# Tuning a nanobody against the response regulator NasT

An acidic surface is comfortable in water, and a binder that covers it has to replace the hydrogen bonds it takes away. A greasy surface asks instead for side chains of matching shape. This largely helical site on the response regulator NasT from *Butyrivibrio* poses both problems, with aspartates and glutamates lying beside methionine, leucine and alanine.

Target sequence: MANVVVAFAKDTDSGNFKNILVRRGFNVAAVCNSGAQALTAMENLGNGVIVCGYRLGDMICEELAADLPSYFQMLLIASPSKLEEVDLPENVISLQTPLQTDVLVSTLNMMLEGVSRKRRKSRENNKRERTEKEKETIRKAKELLMERHKMTEPEAHHYLQKCSMDSGTGIVEAAEMIISLNSV

Starting nanobody: QVQLVESGGGLVQAGGSLRLSCAASGFFFFVLTTWWYRQAPGKEREWVAAIRLFPERTWYADSVKGRFTISRDNAKNTVYLQMNSLKPEDTAVYYCNVRVLDLGGRRKRYWGQGTQVTVSA

This is the structural model for those sequences.
Amino acid sequence: MANVVVAFAKDTDSGNFKNILVRRGFNVAAVCNSGAQALTAMENLGNGVIVCGYRLGDMICEELAADLPSYFQMLLIASPSKLEEVDLPENVISLQTPLQTDVLVSTLNMMLEGVSRKRRKSRENNKRERTEKEKETIRKAKELLMERHKMTEPEAHHYLQKCSMDSGTGIVEAAEMIISLNSV
Amino acid sequence: QVQLVESGGGLVQAGGSLRLSCAASGFFFFVLTTWWYRQAPGKEREWVAAIRLFPERTWYADSVKGRFTISRDNAKNTVYLQMNSLKPEDTAVYYCNVRVLDLGGRRKRYWGQGTQVTVSA
């Protein structure tokens, strides 16, 4: 089940959105007042949507959007004037205030379905048979990690998986980057 | 341990250009996102630009959009901030900040020491 994180600078806003969304059957996994708090909460969640305002206690929405975990999207709630001031990347959808609850719910459902499909497709692609070149690339990256950092093979494999998930890349791409950073 | 070295700051006339560099050292980490911030005397730090590694994406503050360009050289593990059409209002210490995945698989942020940019009228 995809997760919803609610993040607004004011406790009253976070509480209001939480209540609306819980009543409508959404899994609100965290309620936050800062971007740092929200990033920490999302770190261990598989996929989802963060519903947030323009400014949080420690950062603005653009800062947060740049570092979202790869299977999270942002639903930005802000005034029309504020929305004209922001550069919204593809992982951000916005809704302007004043907000109708049915618009919020339908938009959030669409986004949650989208991130769930994207996550499933990525997992299926990672299970597909790899070429010999791709297998060699993964092996070389693991060998570098094992030799230079005294990792066991399972630890090196786990690190590659974490890199892949955290960066939103395939495991072969993550392995290529590790090799490149260590080829000096 | 991650170390960041900013360079490229200096004194420039209004309308001029500078290119800042943020070079990350450390062979055993995965740089995820790099931000540029700036802080003018007596003002709060403000965000300027960001670049995410994969897929490559860039973001800019409205005050610099169209004038500044952030880019990355993966082979050098270096992020650049190209600053064109500079204005006196751009005068500040510029800092880079990176988010990495350390060898324990944990997300960590690191700051550079900053580089001074001064734009004279």

Every structure and outcome here is a computer prediction, untested at the bench. Residues are numbered sequentially along each chain, without an antibody numbering scheme. Each mutant is built from and compared with the reference, the best design so far.

## F30M and D102L

In the nanobody's CDR1 loop, F30 rests against target C163, S167, A174 and M177, while D102 in CDR3 only grazes target Y159. Together, F30M and D102L are predicted to be strongly deleterious. The mutant has no reliable placement on the target, so its contacts are unknown. Trading a rigid ring for flexible methionine could be costly, but so could losing the aspartate.

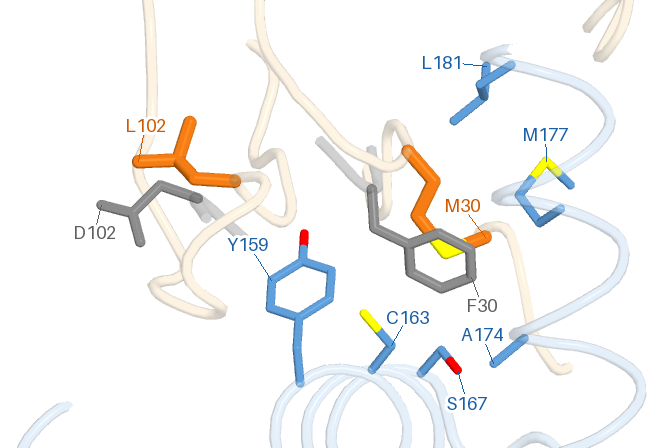
F30M and D102L are overlaid on the reference pose, with old side chains gray, new ones orange and target residues, including Y159, C163 and M177, blue. Each close-up shows one of several predicted models, with close polar atoms joined by dashes; the text goes by what most predictions agree on, which may be fewer bonds.

## F30V

F30V changes only the ring that lies against target C163 and M177. This mutation is predicted to be deleterious, and the binding geometry becomes uncertain. Valine is still hydrophobic, but probably too short to fill the same space.

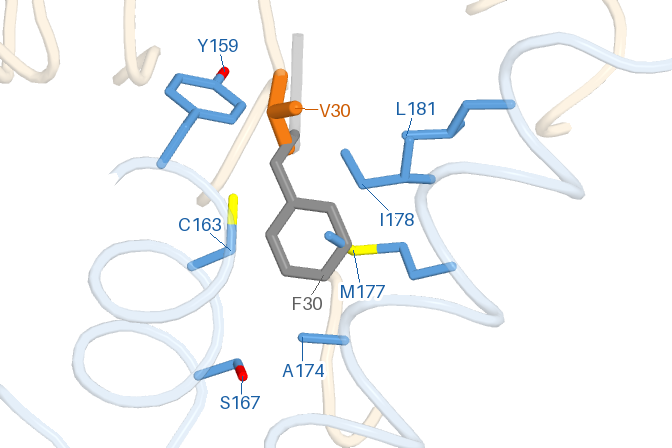
F30V is shown with target Y159, C163, A174 and M177.

## F54V and R107Y

F54V shrinks a CDR2 residue that touches target T169 and M177. R107Y replaces a CDR3 arginine that meets target E43, forms salt bridges with D67 and D166, and hydrogen-bonds to the D67 backbone. The pair is predicted to be deleterious.

V54 keeps both neighbors. Y107 still touches target E43 and hydrogen-bonds to D166, but loses D67, while binder R99 gains a salt bridge to target E43. Removing a positive charge among acids plausibly hurts, though the smaller valine may contribute.

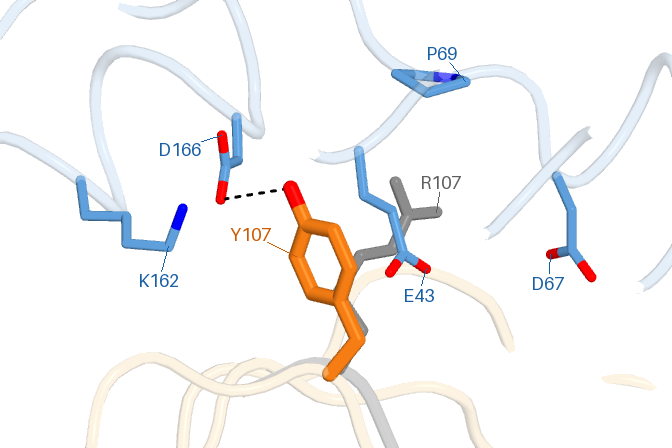
R107Y is shown with target E43, D67 and D166.

## V31I and G105L

Binder V31 in CDR1 has no lasting target contact, and G105 in CDR3 just brushes target Y159 and K162. Enlarging both, with V31I and G105L, is predicted to be deleterious. No dependable complex emerges, so contacts cannot explain the result.

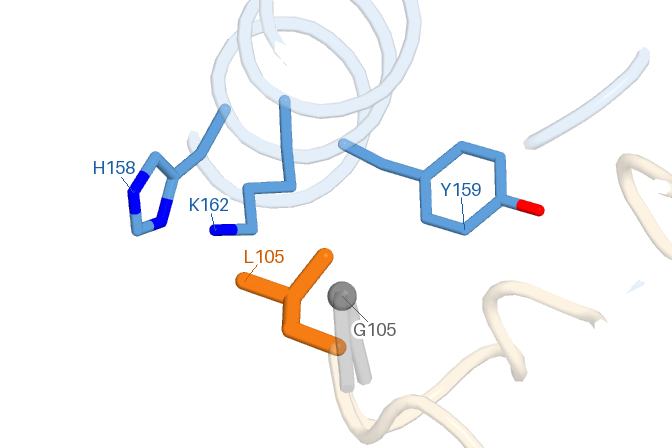
G105L appears beside target H158, Y159 and K162.

## L32Y and T33Y

L32Y and T33Y put adjacent tyrosines into CDR1. The leucine lies against target D166 and S167, and the threonine hydrogen-bonds to target D67 and the A66 backbone. The predicted effect is deleterious, with the nanobody's position left unresolved. Two large rings may crowd a stretch already close to the target.

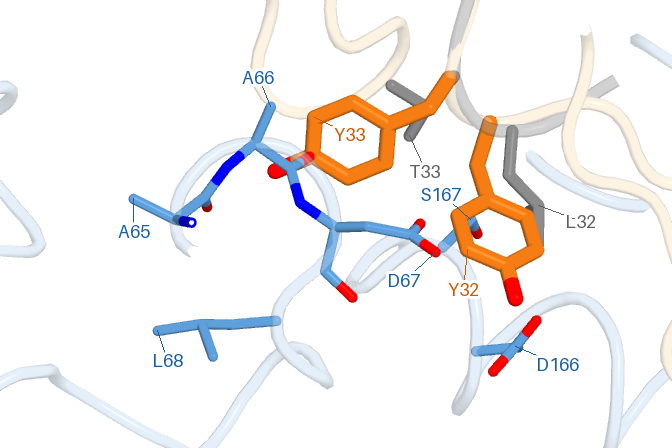
L32Y and T33Y are overlaid on the reference pose near target A66, D67, D166 and S167.

## L53W

L53W enlarges a CDR2 leucine that touches target M177. It is predicted to be neutral and is not kept. The tryptophan meets target L181 instead, so it may simply exchange one hydrophobic contact for another. New salt bridges from CDR3 arginines to target E43 and D67 bring no net gain.

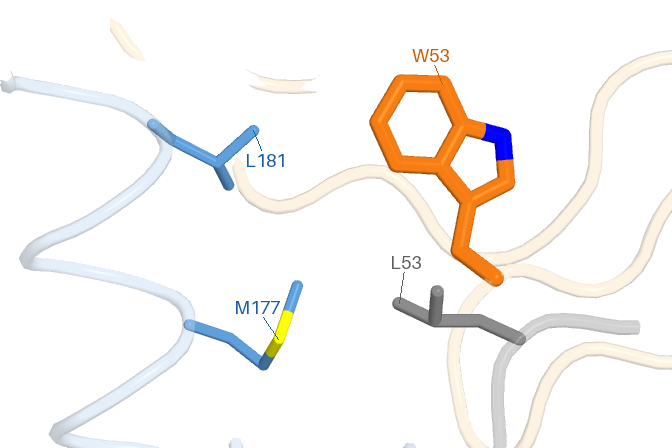
L53W is shown with target M177 and L181.

## F28L and D102H

F28L removes a CDR1 ring from beside target H149 and N182, and D102H replaces the aspartate at the edge of target Y159. This mutant is predicted to be strongly deleterious. It cannot be placed with confidence, and either mutation could be responsible.

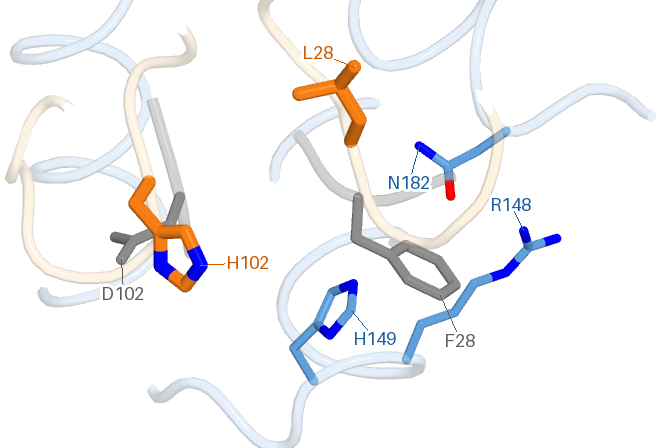
The F28L and D102H mutant is overlaid on the reference pose near target R148, H149 and N182.

## F30I

F30I puts isoleucine where the binder's phenylalanine meets target C163, S167, A174 and M177. The prediction is strongly deleterious, with no trustworthy arrangement of the two proteins. Isoleucine is larger than valine yet fares worse, so volume alone is a poor explanation. The patch probably suits a flat ring better than a chain that branches near the backbone.

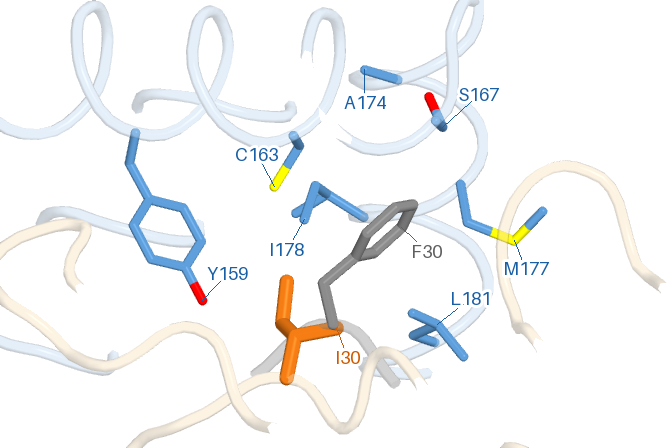
F30I appears among target C163, S167, A174 and M177.

## F28H and R109M

F28H makes the ring beside target H149 and N182 smaller and more polar. R109M takes the charge from a CDR3 residue that hardly reaches target M59. The combination is predicted to be deleterious, and its contacts are uncertain. Both mutants that replace F28 lose ground, which suggests a role for phenylalanine, although neither isolates it.

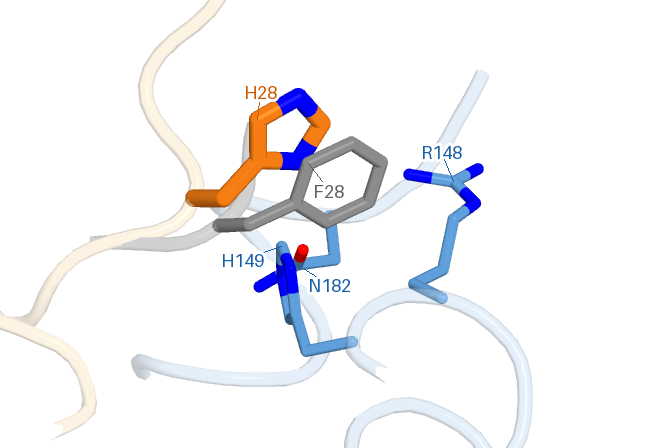
F28H is shown with target R148, H149 and N182.

## D102I and G105T

D102I and G105T add branched side chains to CDR3, where both original residues skim target Y159 and the glycine also skims K162. The pair is predicted to be strongly deleterious, leaving no credible complex to inspect.

All three mutants lacking D102 fall far behind, each with a second mutation. The aspartate may help shape its loop, which would matter even with little direct target contact.

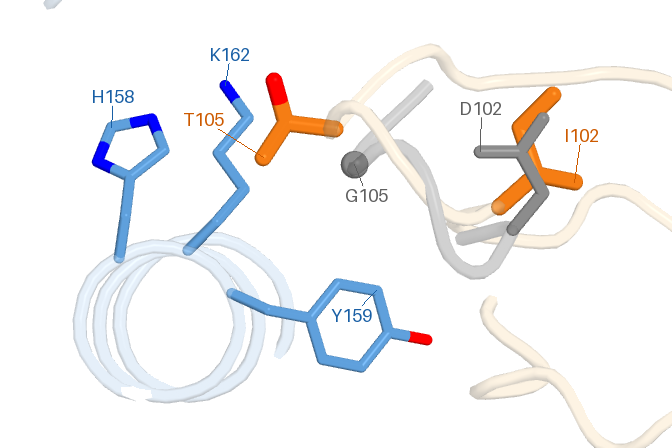
G105T and D102I are shown with target H158, Y159 and K162.

## L53W and E56G

L53W again replaces the leucine next to target M177, now alongside E56G at a CDR2 position with no persistent target contact. This combination is predicted to be beneficial and replaces the starting design as the reference.

W53 lies against target M177, and G56 gains no partner. Since L53W alone is neutral, the gain depends on E56G, at least when tryptophan is present. The contacts do not show why. Glycine may let the loop settle, or losing an acid may ease repulsion from the target.

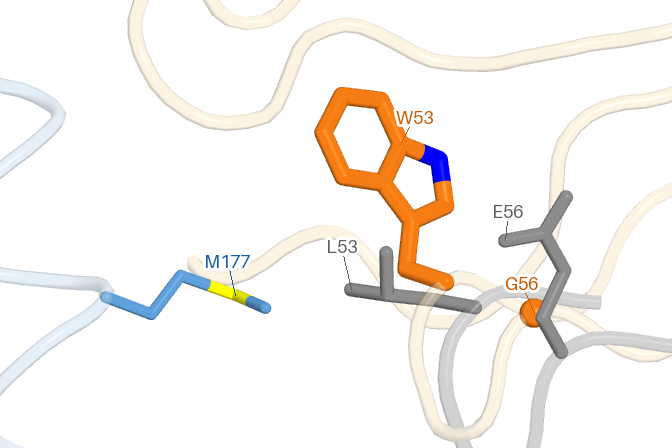
L53W and E56G are shown with target M177.

## F29G and G105L

F29G strips a CDR1 ring that lightly touches target Y159 and L181, while G105L adds bulk near target K162. The mutations are predicted to be neutral together, and the reference stands.

L105 now rests against target H158, Y159 and K162, and binder F27 takes over target H149 and N182 from binder F28. Gains in one loop may offset rearrangement in the other. Leucine can evidently fit at 105 in this model, so the earlier loss with V31I need not reflect a requirement for glycine.

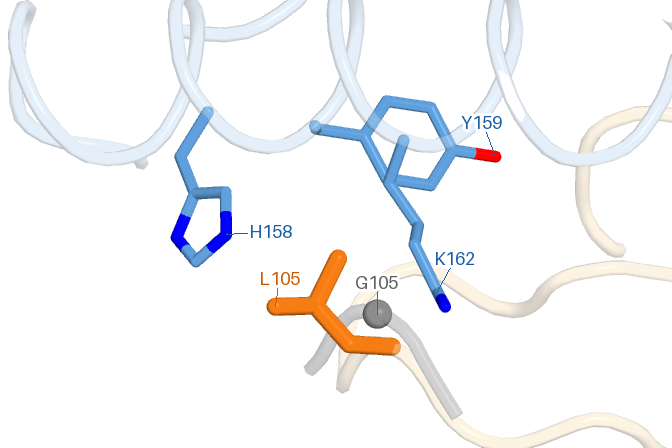
G105L is shown alongside target H158, Y159 and K162.

## F54L and L103P

In the reference, binder F54 touches target T169 and E173, and L103 in CDR3 touches target H149 and M151. Introducing F54L and L103P is predicted to be beneficial, and both are carried forward.

L54 contacts target T169 and M177, while P103 retains M151. Leucine may fit more neatly beside W53, and proline may stiffen CDR3 in a useful shape, but their contributions cannot be separated.

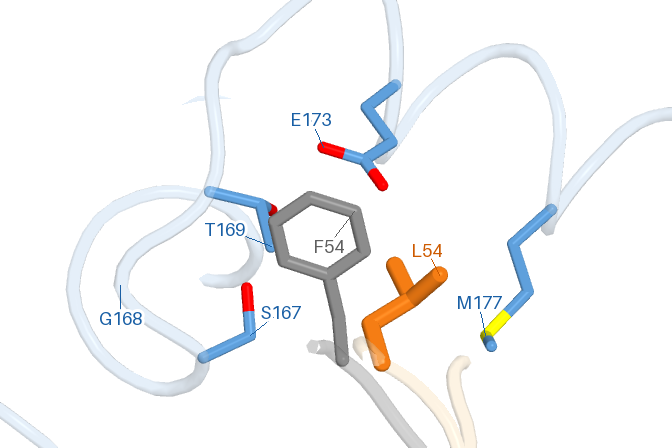
F54L is shown with target T169, E173 and M177.

## T33S

T33S removes a methyl group from a CDR1 threonine that now only grazes target A66 and D67. The mutation is predicted to be beneficial and joins the reference. Serine makes no consistent target contact, so no new interaction explains the gain. A smaller residue may let the neighboring side chains settle more easily.

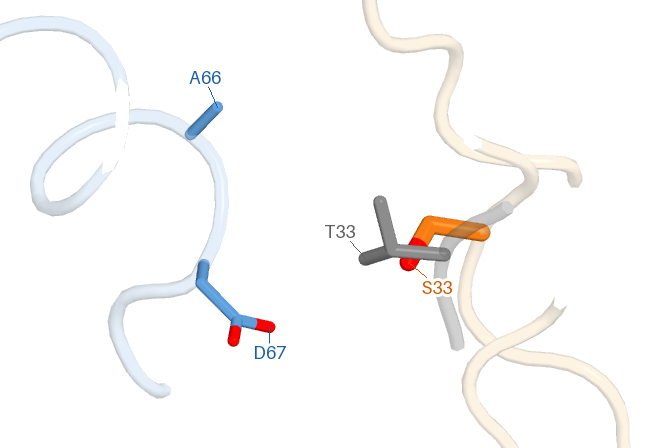
T33S appears with target A66 and D67.

## F29Y and L32I

F29Y adds a hydroxyl to the CDR1 ring now lying against target H149. L32I shifts the branch point of the side chain touching target D166 and S167. The predicted result is deleterious, so neither is kept.

Y29 holds on to target H149, but I32 loses S167, and binder L101 loses target D166. Looser packing around that target helix is a plausible cause, though the hydroxyl could also carry a cost.

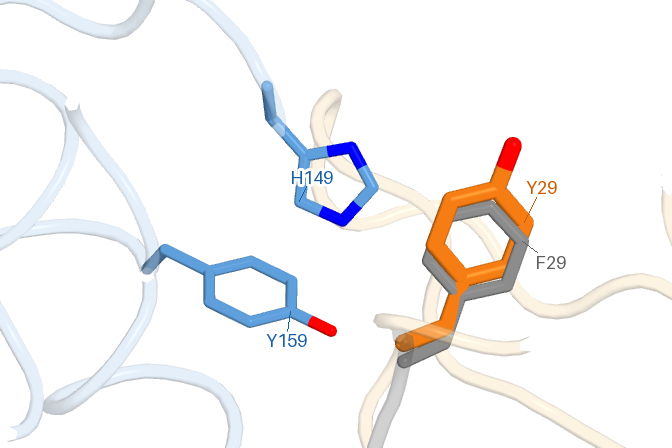
F29Y is shown with target H149 and Y159.

## The design with T33S, L53W, F54L, E56G and L103P

The best design overall carries these five mutations. It is predicted to be far better than the start, with a confidently modelled interface.

Final sequence: QVQLVESGGGLVQAGGSLRLSCAASGFFFFVLSTWWYRQAPGKEREWVAAIRWLPGRTWYADSVKGRFTISRDNAKNTVYLQMNSLKPEDTAVYYCNVRVLDPGGRRKRYWGQGTQVTVSA

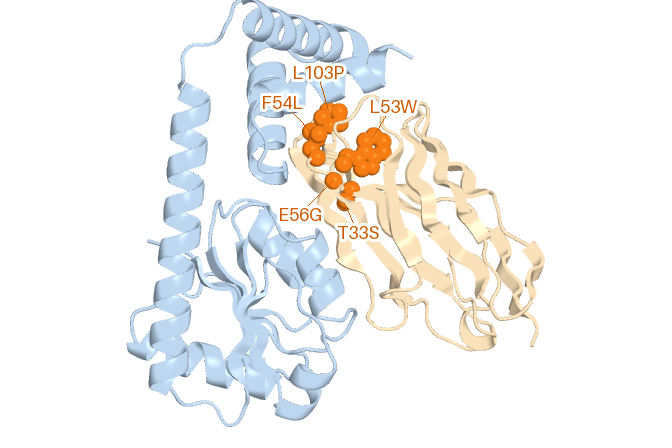
The final complex shows the target in pale blue and the nanobody in pale orange, with side chains that differ from the start as orange spheres.

## What NasT asks of a binder

On the hydrophobic side, the predictions favor phenylalanine at binder position 30, against target Y159, C163, A174 and M177. Binder W53 and L54 add nonpolar cover around target M177, while binder L32 and L101 flank target D166. Binder F28, F29 and P103 gather around target H149.

On the acidic side, they favor positive charges and hydrogen-bond donors. Binder R99, R107 and R109 form salt bridges with target D67, R57 pairs with target E90, and R52 bonds to the target backbone at A66 and L68. The binder's aromatic W35, Y37, W47 and W59 cover the nearby helix.

The predictions also favor small residues at binder positions 33 and 56, although neither holds a target contact. They argue most clearly against valine or isoleucine at 30. With less certainty, because the mutations come in pairs, they discourage replacing binder F28, L32 or D102, removing the charge at 107, or adding bulk at 33.